# Antibody Fv design against a YchJ-like NTF2 domain

This site posed a problem of mixed chemistry. Exposed hydrophobic side chains lay among charged and polar ones, on both β-strands and loops, so a binder had to cover the greasy patches without leaving their neighbours short of hydrogen-bond partners. The target was a YchJ-like middle NTF2-like domain-containing protein from Bacteroidota. Every structure and binding outcome here came from computation rather than experiment.

Target sequence: MNCNCGSNNPYGTCCMPFIEGHHQAPTAESLMRSRYTAFTLANIDYLMKTHHVSTRPIKDKLEILNWAKSVQWMGLTILNTQKGKAHDKDGIVEFKALYIENGTLQAIHEKSLFRNEKGIWYYVSGQHY

Starting Fv: VH: QVQLQESGPGLVKPSETLSLTCTVSGFSISDYHWHWVRQAPGKGLEWLGVILPDGKTYYNTPFTSRLTISVDTSKNQFSLKLSSVTAADTAVYYCARLEQGAFEHWGQGTLVTVSS VL: EIVLTQSPDFQSVTPKEKVTITCRASQSVYFELHWYQQKPDQSPKLLIKHANTLQSGIPSRFSGSGSGTDFTLTINSLEAEDAATYYCQQGFDTERTFGQGTKLEIK

Folding the sequences together gives this model.
Amino acid sequence: MNCNCGSNNPYGTCCMPFIEGHHQAPTAESLMRSRYTAFTLANIDYLMKTHHVSTRPIKDKLEILNWAKSVQWMGLTILNTQKGKAHDKDGIVEFKALYIENGTLQAIHEKSLFRNEKGIWYYVSGQHY
Amino acid sequence: QVQLQESGPGLVKPSETLSLTCTVSGFSISDYHWHWVRQAPGKGLEWLGVILPDGKTYYNTPFTSRLTISVDTSKNQFSLKLSSVTAADTAVYYCARLEQGAFEHWGQGTLVTVSS
Amino acid sequence: EIVLTQSPDFQSVTPKEKVTITCRASQSVYFELHWYQQKPDQSPKLLIKHANTLQSGIPSRFSGSGSGTDFTLTINSLEAEDAATYYCQQGFDTERTFGQGTKLEIK
């Protein structure tokens, strides 16, 4: 089955190695794609682990899980990237994620900041449109 | 509703240790990042440090040798100790809760005066 | 250390005028810039998060813009209650820093 992140690759060779903990996501974009896929799978542990500790929403863990289960995910589009390559220390990924909530099409349009610490990429925060 | 309340002595002698406690109500202290910020009279805001849920601390560089932030989960409190104080440490001290990168909740502040 | 420099330090303004306060960072903070209002004898109050996100309960006359190193807080049609000191704060570095503040007074 193709990965939910929209790469047109099978899940097993796209996001699964990152979500299952076999490999680290090598770029900010690959981390973003894997986090989107984790949302579609309601894999809250991956979402917490890959969220930078300085901003990790520990108190909202259950709320995020329940929300991710309650919506129908419709796709991810990567709009732009700024830095975030394997050797960079930080990077920006701009994306749009579509989902249906209570029968209504919704969109997340976000410019997300990522940070690389000792070879591991983390999501830090997002500016929403 | 989250409430943060600073408490401690309002007067501290030079060279002694300034000690403050922030009491948290409405939420478990283990769920958030807790900060101390101060403001000298007529001056701007100065970030002092943070304690994370796992007990890890980060301090503003000038304070690393003098500052200790700690948590007491049984009392739902976190604390500030600043050693070897001088008149330059006279300030209003705020406890604050970080949420999504910004300080959304602040205590009312407590003035600490360092004087002989 | 990331130094934030606000301009102006002080401004005396007439009600209904547009007020612009700038904040310049010594290095890029991307969008990790926040604005606070502090009235005399009060705690700071968050106005704008992540450069341009107006917080719930804050009047729509407040807005923020900018990215990278240059940021602006705008008050469209100043009200008397807006007399306060305004601070920018960067959240990019673990060691948080604040601008020196901008004091607004009503003429």

Numbering ran sequentially along each chain, following no antibody scheme. Each design was made from the parent, meaning the best design up to that point, and compared with it.

## 1. Heavy-chain D31S + light-chain F92I

Heavy-chain D31 lay against target K59. Light-chain F92 covered target D90 and L113, and its backbone hydrogen-bonded to target R115. Scored against the target, the variant showed a large predicted loss in affinity, and the parent was kept. No reliable bound structure emerged, so the loss could not be traced to a contact or to either mutation.

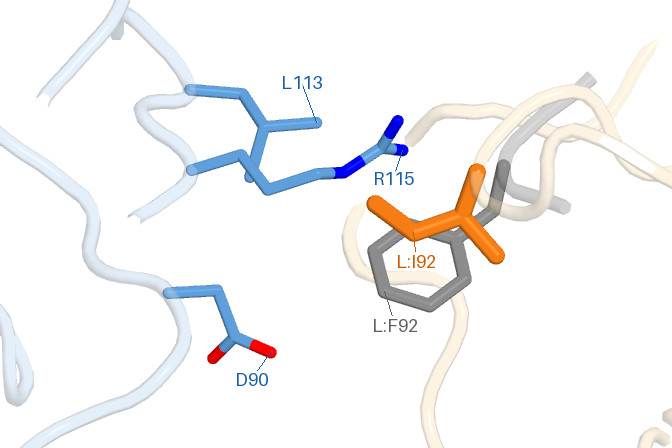
Light-chain F92I near target D90, L113 and R115, with the old side chain gray, the new one orange and target residues blue. Here and below, any dashes link polar atoms that lie close in one sampled model; a bond that most other predictions lack is treated as absent in the text.

## 2. Heavy-chain G101T + light-chain F92Y

Heavy-chain G101 had no consistent target contact, while light-chain F92 rested on target D90 and L113. The new complex was predicted to hold together more tightly, and this design became the parent.

Light-chain Y92 gave up target L113 but hydrogen-bonded to D90, plausibly because a phenolic hydroxyl suits a carboxylate. Heavy-chain T101 only grazed target T55. Elsewhere, heavy-chain F27 reached target K59, heavy-chain Y32 hydrogen-bonded to it, and heavy-chain Q100 met target S125, while heavy-chain P53 left target I58. Neither mutation's contribution was isolated.

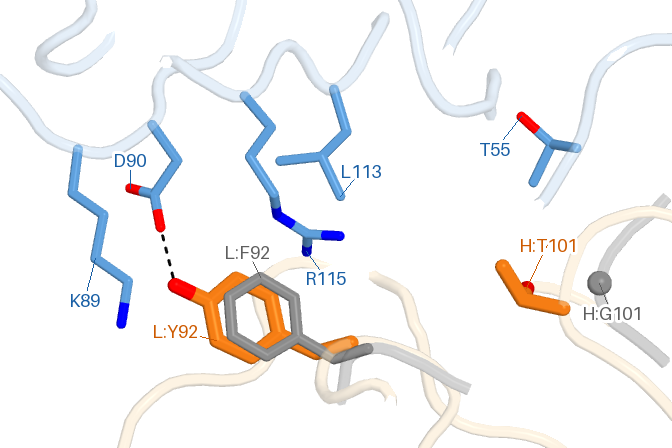
Light-chain F92Y + heavy-chain G101T with target T55, D90, L113 and R115.

## 3. Heavy-chain T101G + light-chain Y30F

Heavy-chain T101 skimmed target T55. Light-chain Y30 lay across target D90, I92 and L113 and hydrogen-bonded to D90. Once both mutations were made, the binder was expected to grip far more loosely than the parent, which stayed.

Light-chain F30 preserved the packing without the hydrogen bond. Heavy-chain G101 still skimmed target T55, but heavy-chain Q100 lost target S125. The missing hydroxyl was a likely cause, although the return to glycine may have contributed.

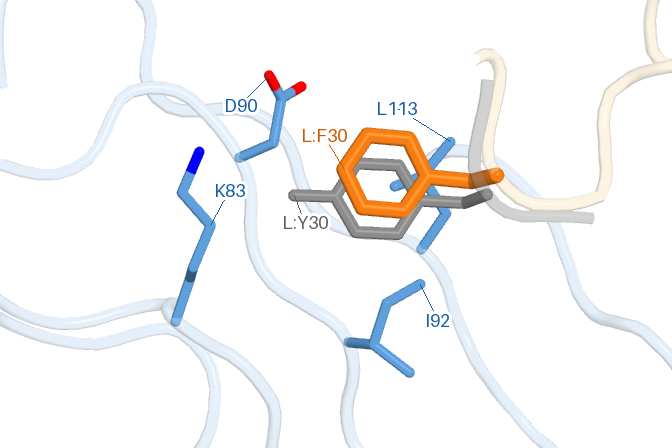
Light-chain Y30F with target K83, D90, I92 and L113.

## 4. Light-chain E32Q

Here the mutation fell on light-chain E32, which touched target L113 and hydrogen-bonded to target S125. Predicted binding was greatly diminished, and the mutation was dropped. The variant could not be placed on the target with confidence. Because glutamine nearly matches glutamate in size, the result suggested a need for the carboxylate's charge or its ability to accept hydrogen bonds.

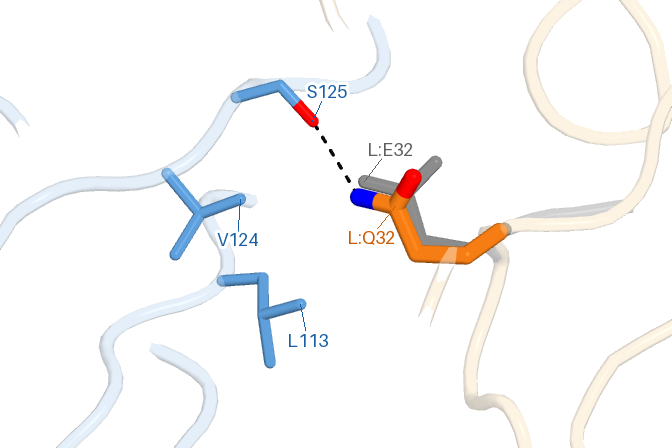
Light-chain E32Q with target L113, V124 and S125.

## 5. Light-chain Y30R + Y92N

The binder was changed at light-chain Y30 and Y92, which both lay against target D90 and hydrogen-bonded to it. What followed was a severe impairment of predicted binding, and the parent stood. There was no dependable model of the new contacts. Arginine and asparagine can both donate hydrogen bonds, so donors alone apparently could not replace the two rings.

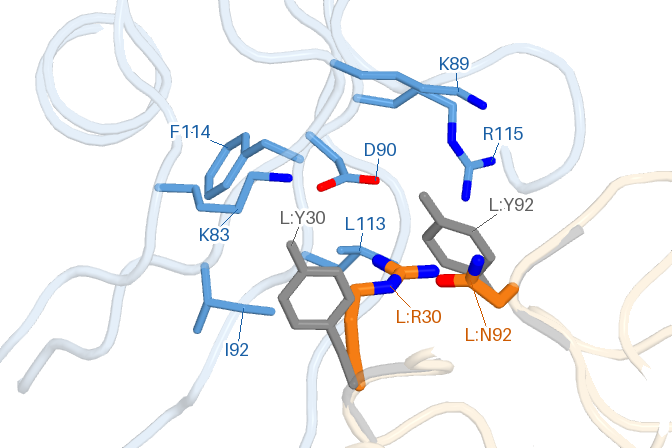
Light-chain Y30R + Y92N, laid onto the parent's pose, with target D90, I92, L113 and R115.

## 6. Heavy-chain H33A + light-chain Y92F

Heavy-chain H33 sat against target S54 and hydrogen-bonded to the target backbone at V53 and S54. Light-chain Y92 hydrogen-bonded to target D90. Against the target, this variant gave a computed loss in affinity and was set aside.

Heavy-chain A33 hardly reached target S54, and light-chain F92 regained target L113 while losing the bond to D90. Heavy-chain L52 and P53 picked up target S54 and V53, respectively. The added packing probably failed to repay the hydrogen bonds lost at the two sites.

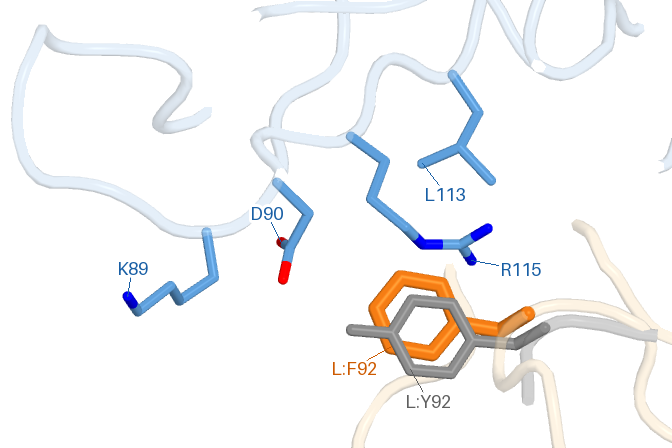
Light-chain Y92F with target K89, D90, L113 and R115.

## 7. Heavy-chain Q100S

Heavy-chain Q100, in CDR-H3, leaned on target S125. The complex with the serine variant was modelled as tighter than the parent's, and the mutation was carried forward.

Heavy-chain S100 made only glancing contact with target S54, T55 and S125. Heavy-chain E99 gained a salt bridge to target K59, though it also neared the like-charged target D60. Target K59 lost its contact with heavy-chain F27 and its hydrogen bond to heavy-chain Y32. The smaller side chain may have helped indirectly, by letting the loop settle into the salt bridge.

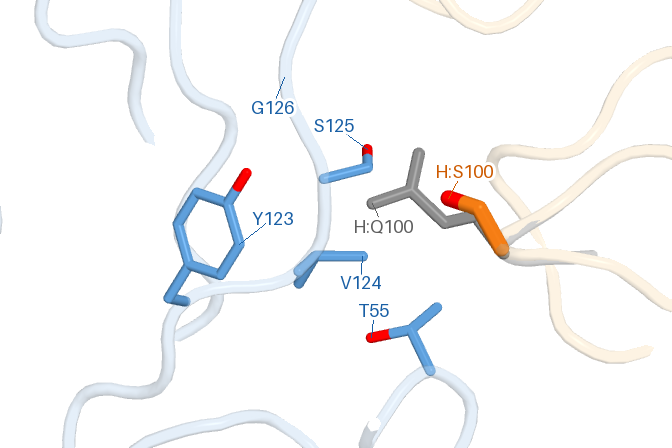
Heavy-chain Q100S with target T55, V124, S125 and G126.

## 8. Light-chain Y30R + T53R

Light-chain Y30 covered target Q82, D90, I92 and L113 and hydrogen-bonded to D90, whereas light-chain T53 just brushed target H128. With both arginines in place, the predicted grip was much looser, and neither was kept.

The binder shifted on the target. Light-chain R30 formed a salt bridge with target D90, but retained packing only with I92 and approached the positive K83. Light-chain R53 found no lasting partner, and heavy-chain L52 lost target V53. Lost ring packing and charge repulsion may have outweighed the salt bridge.

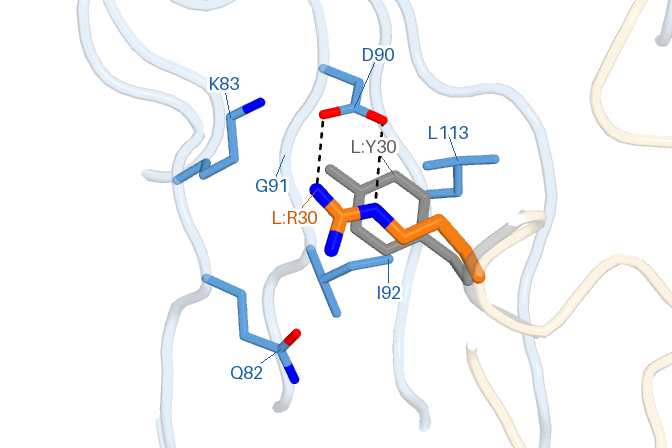
Light-chain Y30R with target Q82, K83, D90, I92 and L113.

## 9. Light-chain E32R + N52Y

This design altered light-chain E32, the partner of target L113 and S125, and light-chain N52, which rested on target Q127. Computed binding was sharply diminished, leaving the parent in place. No trustworthy pose was obtained. Reversing the charge at light-chain position 32 was the likelier cause, given design 4, but the bulky tyrosine could not be excluded.

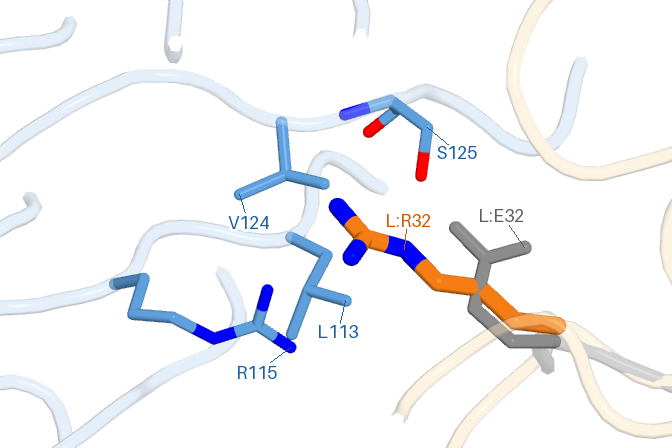
Light-chain E32R, laid onto the parent's pose, with target L113, R115, V124 and S125.

## 10. Heavy-chain H33N + P53T

The binder was changed at heavy-chain H33, which bonded to the target backbone at V53 and S54, and heavy-chain P53, which touched target I58. An enhancement of predicted binding followed, making this the parent.

Heavy-chain N33 kept the backbone hydrogen bonds without the packing against target S54, and heavy-chain T53 still met target I58. Light-chain N52 lost target Q127. An amide evidently could do the imidazole's polar job, but the contacts did not explain the gain.

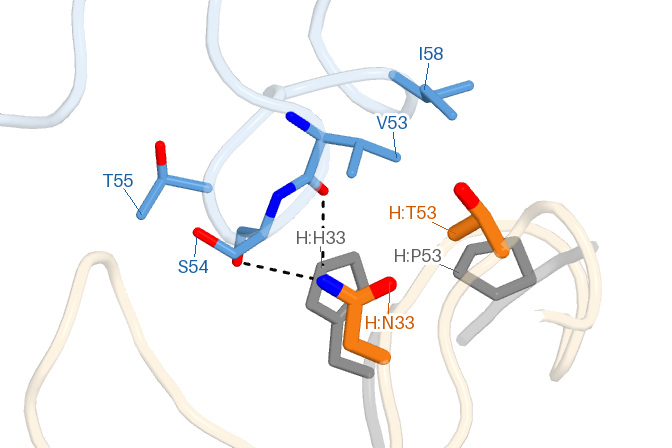
Heavy-chain H33N + P53T with target V53, S54, T55 and I58.

## 11. Heavy-chain S100D + light-chain E32N

Heavy-chain S100 lightly touched target S54, T55 and S125, and light-chain E32 engaged target L113 and S125. When scored, the variant showed a predicted loss in affinity and was not retained.

Heavy-chain D100 settled against target S125. Light-chain N32 kept the hydrogen bond to that serine but lost target L113, which light-chain Y92 now touched. As in design 4, a neutral amide seemed a poor substitute for glutamate, although the new aspartate may have shared the blame.

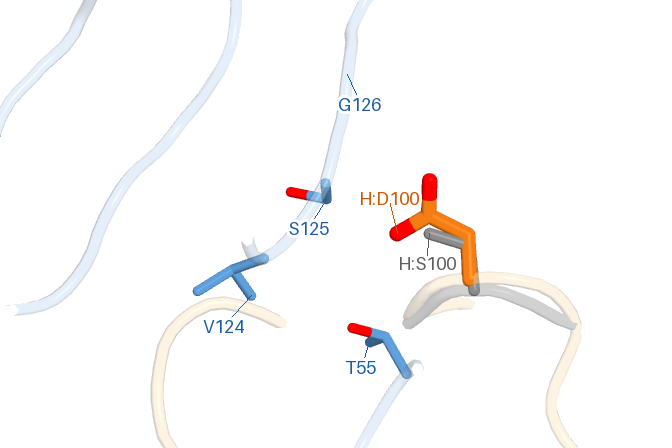
Heavy-chain S100D with target T55, V124, S125 and G126.

## 12. Heavy-chain D31V + light-chain Y92D

Heavy-chain D31 contacted target K59, and light-chain Y92 both covered and hydrogen-bonded to target D90. The resulting complex was predicted to be less tight, so the parent remained.

Heavy-chain V31 touched target I58 as well as K59. Light-chain D92 kept its backbone bond to target R115 but put a negative charge beside target D90. Trading a hydrogen bond for repulsion probably cost more than any benefit from the valine.

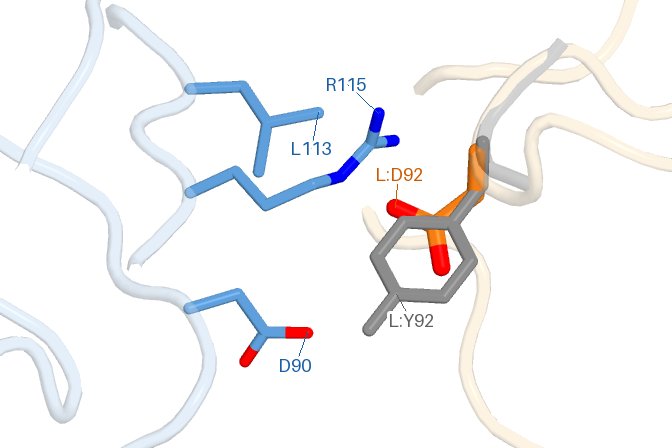
Light-chain Y92D with target D90, L113 and R115.

## 13. Heavy-chain Y32H + E104D

Heavy-chain Y32 lay along target K59, while heavy-chain E104 had no regular target partner. Once mutated, the binder was expected to grip about as tightly as the parent, which was kept. Heavy-chain H32 still met target K59, heavy-chain D104 remained unengaged, and heavy-chain D31 gained target I58. Either ring appeared able to support the lysine.

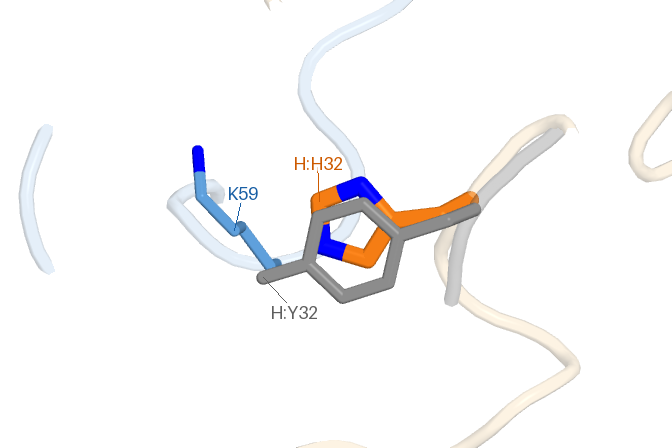
Heavy-chain Y32H beside target K59.

## 14. Heavy-chain Y32H + Y58H

Here heavy-chain Y32, against target K59, was mutated along with heavy-chain Y58, a CDR-H2 residue without persistent target contact. Predicted binding was enhanced, and both mutations were carried forward.

Heavy-chain H32 stayed on target K59, and heavy-chain H58 found no steady partner. Heavy-chain D31 gained target I58, while the positive heavy-chain R97 came close to target K59. Since design 13 shared Y32H, the difference pointed to adding heavy-chain Y58H or retaining heavy-chain E104, for reasons the contacts did not reveal.

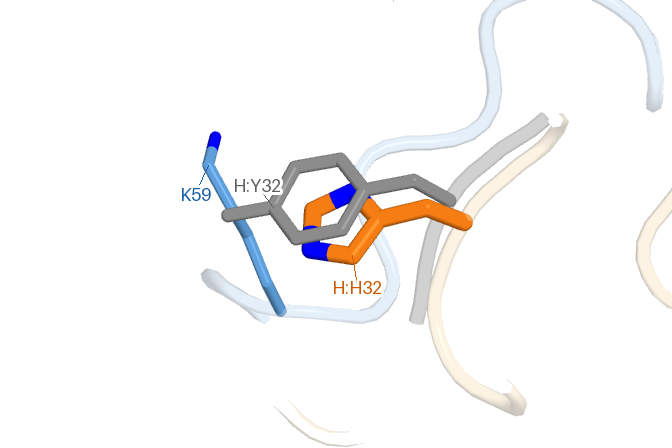
Heavy-chain Y32H with target K59.

## 15. Heavy-chain D31W + D54V

The binder was changed at heavy-chain D31, which rested on target I58, and heavy-chain D54, which grazed target V53. The predicted consequence was impaired binding, and the parent was retained. Heavy-chain W31 spanned target I58 and K59, while heavy-chain V54 still scarcely reached target V53. The contacts offered no clear cause, though removing two acids may have weakened attraction to this lysine-bearing loop.

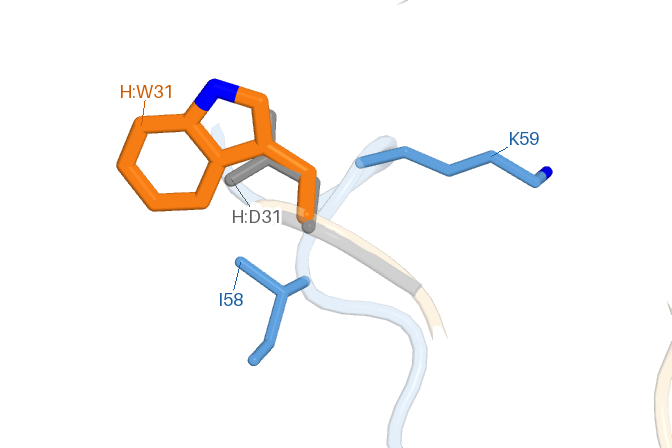
Heavy-chain D31W with target I58 and K59.

## The resulting Fv

Design 14 was the best overall, with predicted binding far better than the start. It carried heavy-chain Y32H + H33N + P53T + Y58H + Q100S + G101T and light-chain F92Y.

Final Fv: VH: QVQLQESGPGLVKPSETLSLTCTVSGFSISDHNWHWVRQAPGKGLEWLGVILTDGKTHYNTPFTSRLTISVDTSKNQFSLKLSSVTAADTAVYYCARLESTAFEHWGQGTLVTVSS VL: EIVLTQSPDFQSVTPKEKVTITCRASQSVYFELHWYQQKPDQSPKLLIKHANTLQSGIPSRFSGSGSGTDFTLTINSLEAEDAATYYCQQGYDTERTFGQGTKLEIK

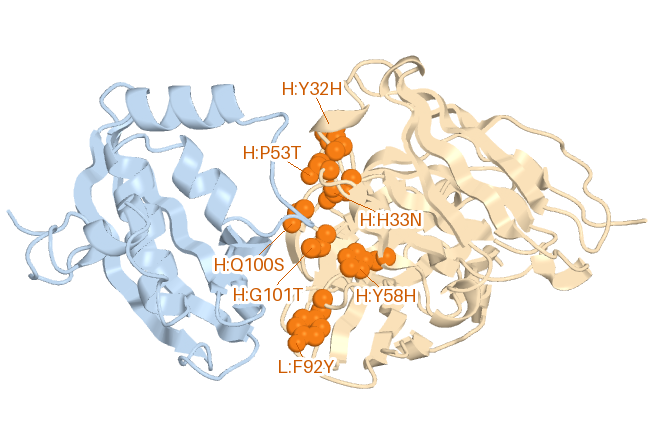
The whole final complex, with the target pale blue, the binder pale orange and side chains differing from the start as orange spheres.

## What this target wanted from a binder

On the target's strands, the predictions favored tyrosines at light-chain positions 30 and 92, each offering target D90 a ring and a hydrogen bond. They also favored glutamate at light-chain position 32, against target L113 and S125. Light-chain F31 spread across the strands and light-chain H50 bonded to target G126 and Q127, though neither was varied.

Along the target loop from V53 to K59, the favored designs had a hydrogen-bonding side chain at heavy-chain position 33 for the exposed backbone. Target K59 was met by a ring at heavy-chain position 32 and a salt bridge from heavy-chain E99, with a small serine preferred over glutamine at heavy-chain position 100.

The predictions argued most directly against replacing light-chain E32. With less certainty, because the mutations came in pairs, they also disfavored losing either tyrosine hydroxyl near target D90, placing an acid beside that aspartate, putting arginine at light-chain position 30, and replacing heavy-chain D31.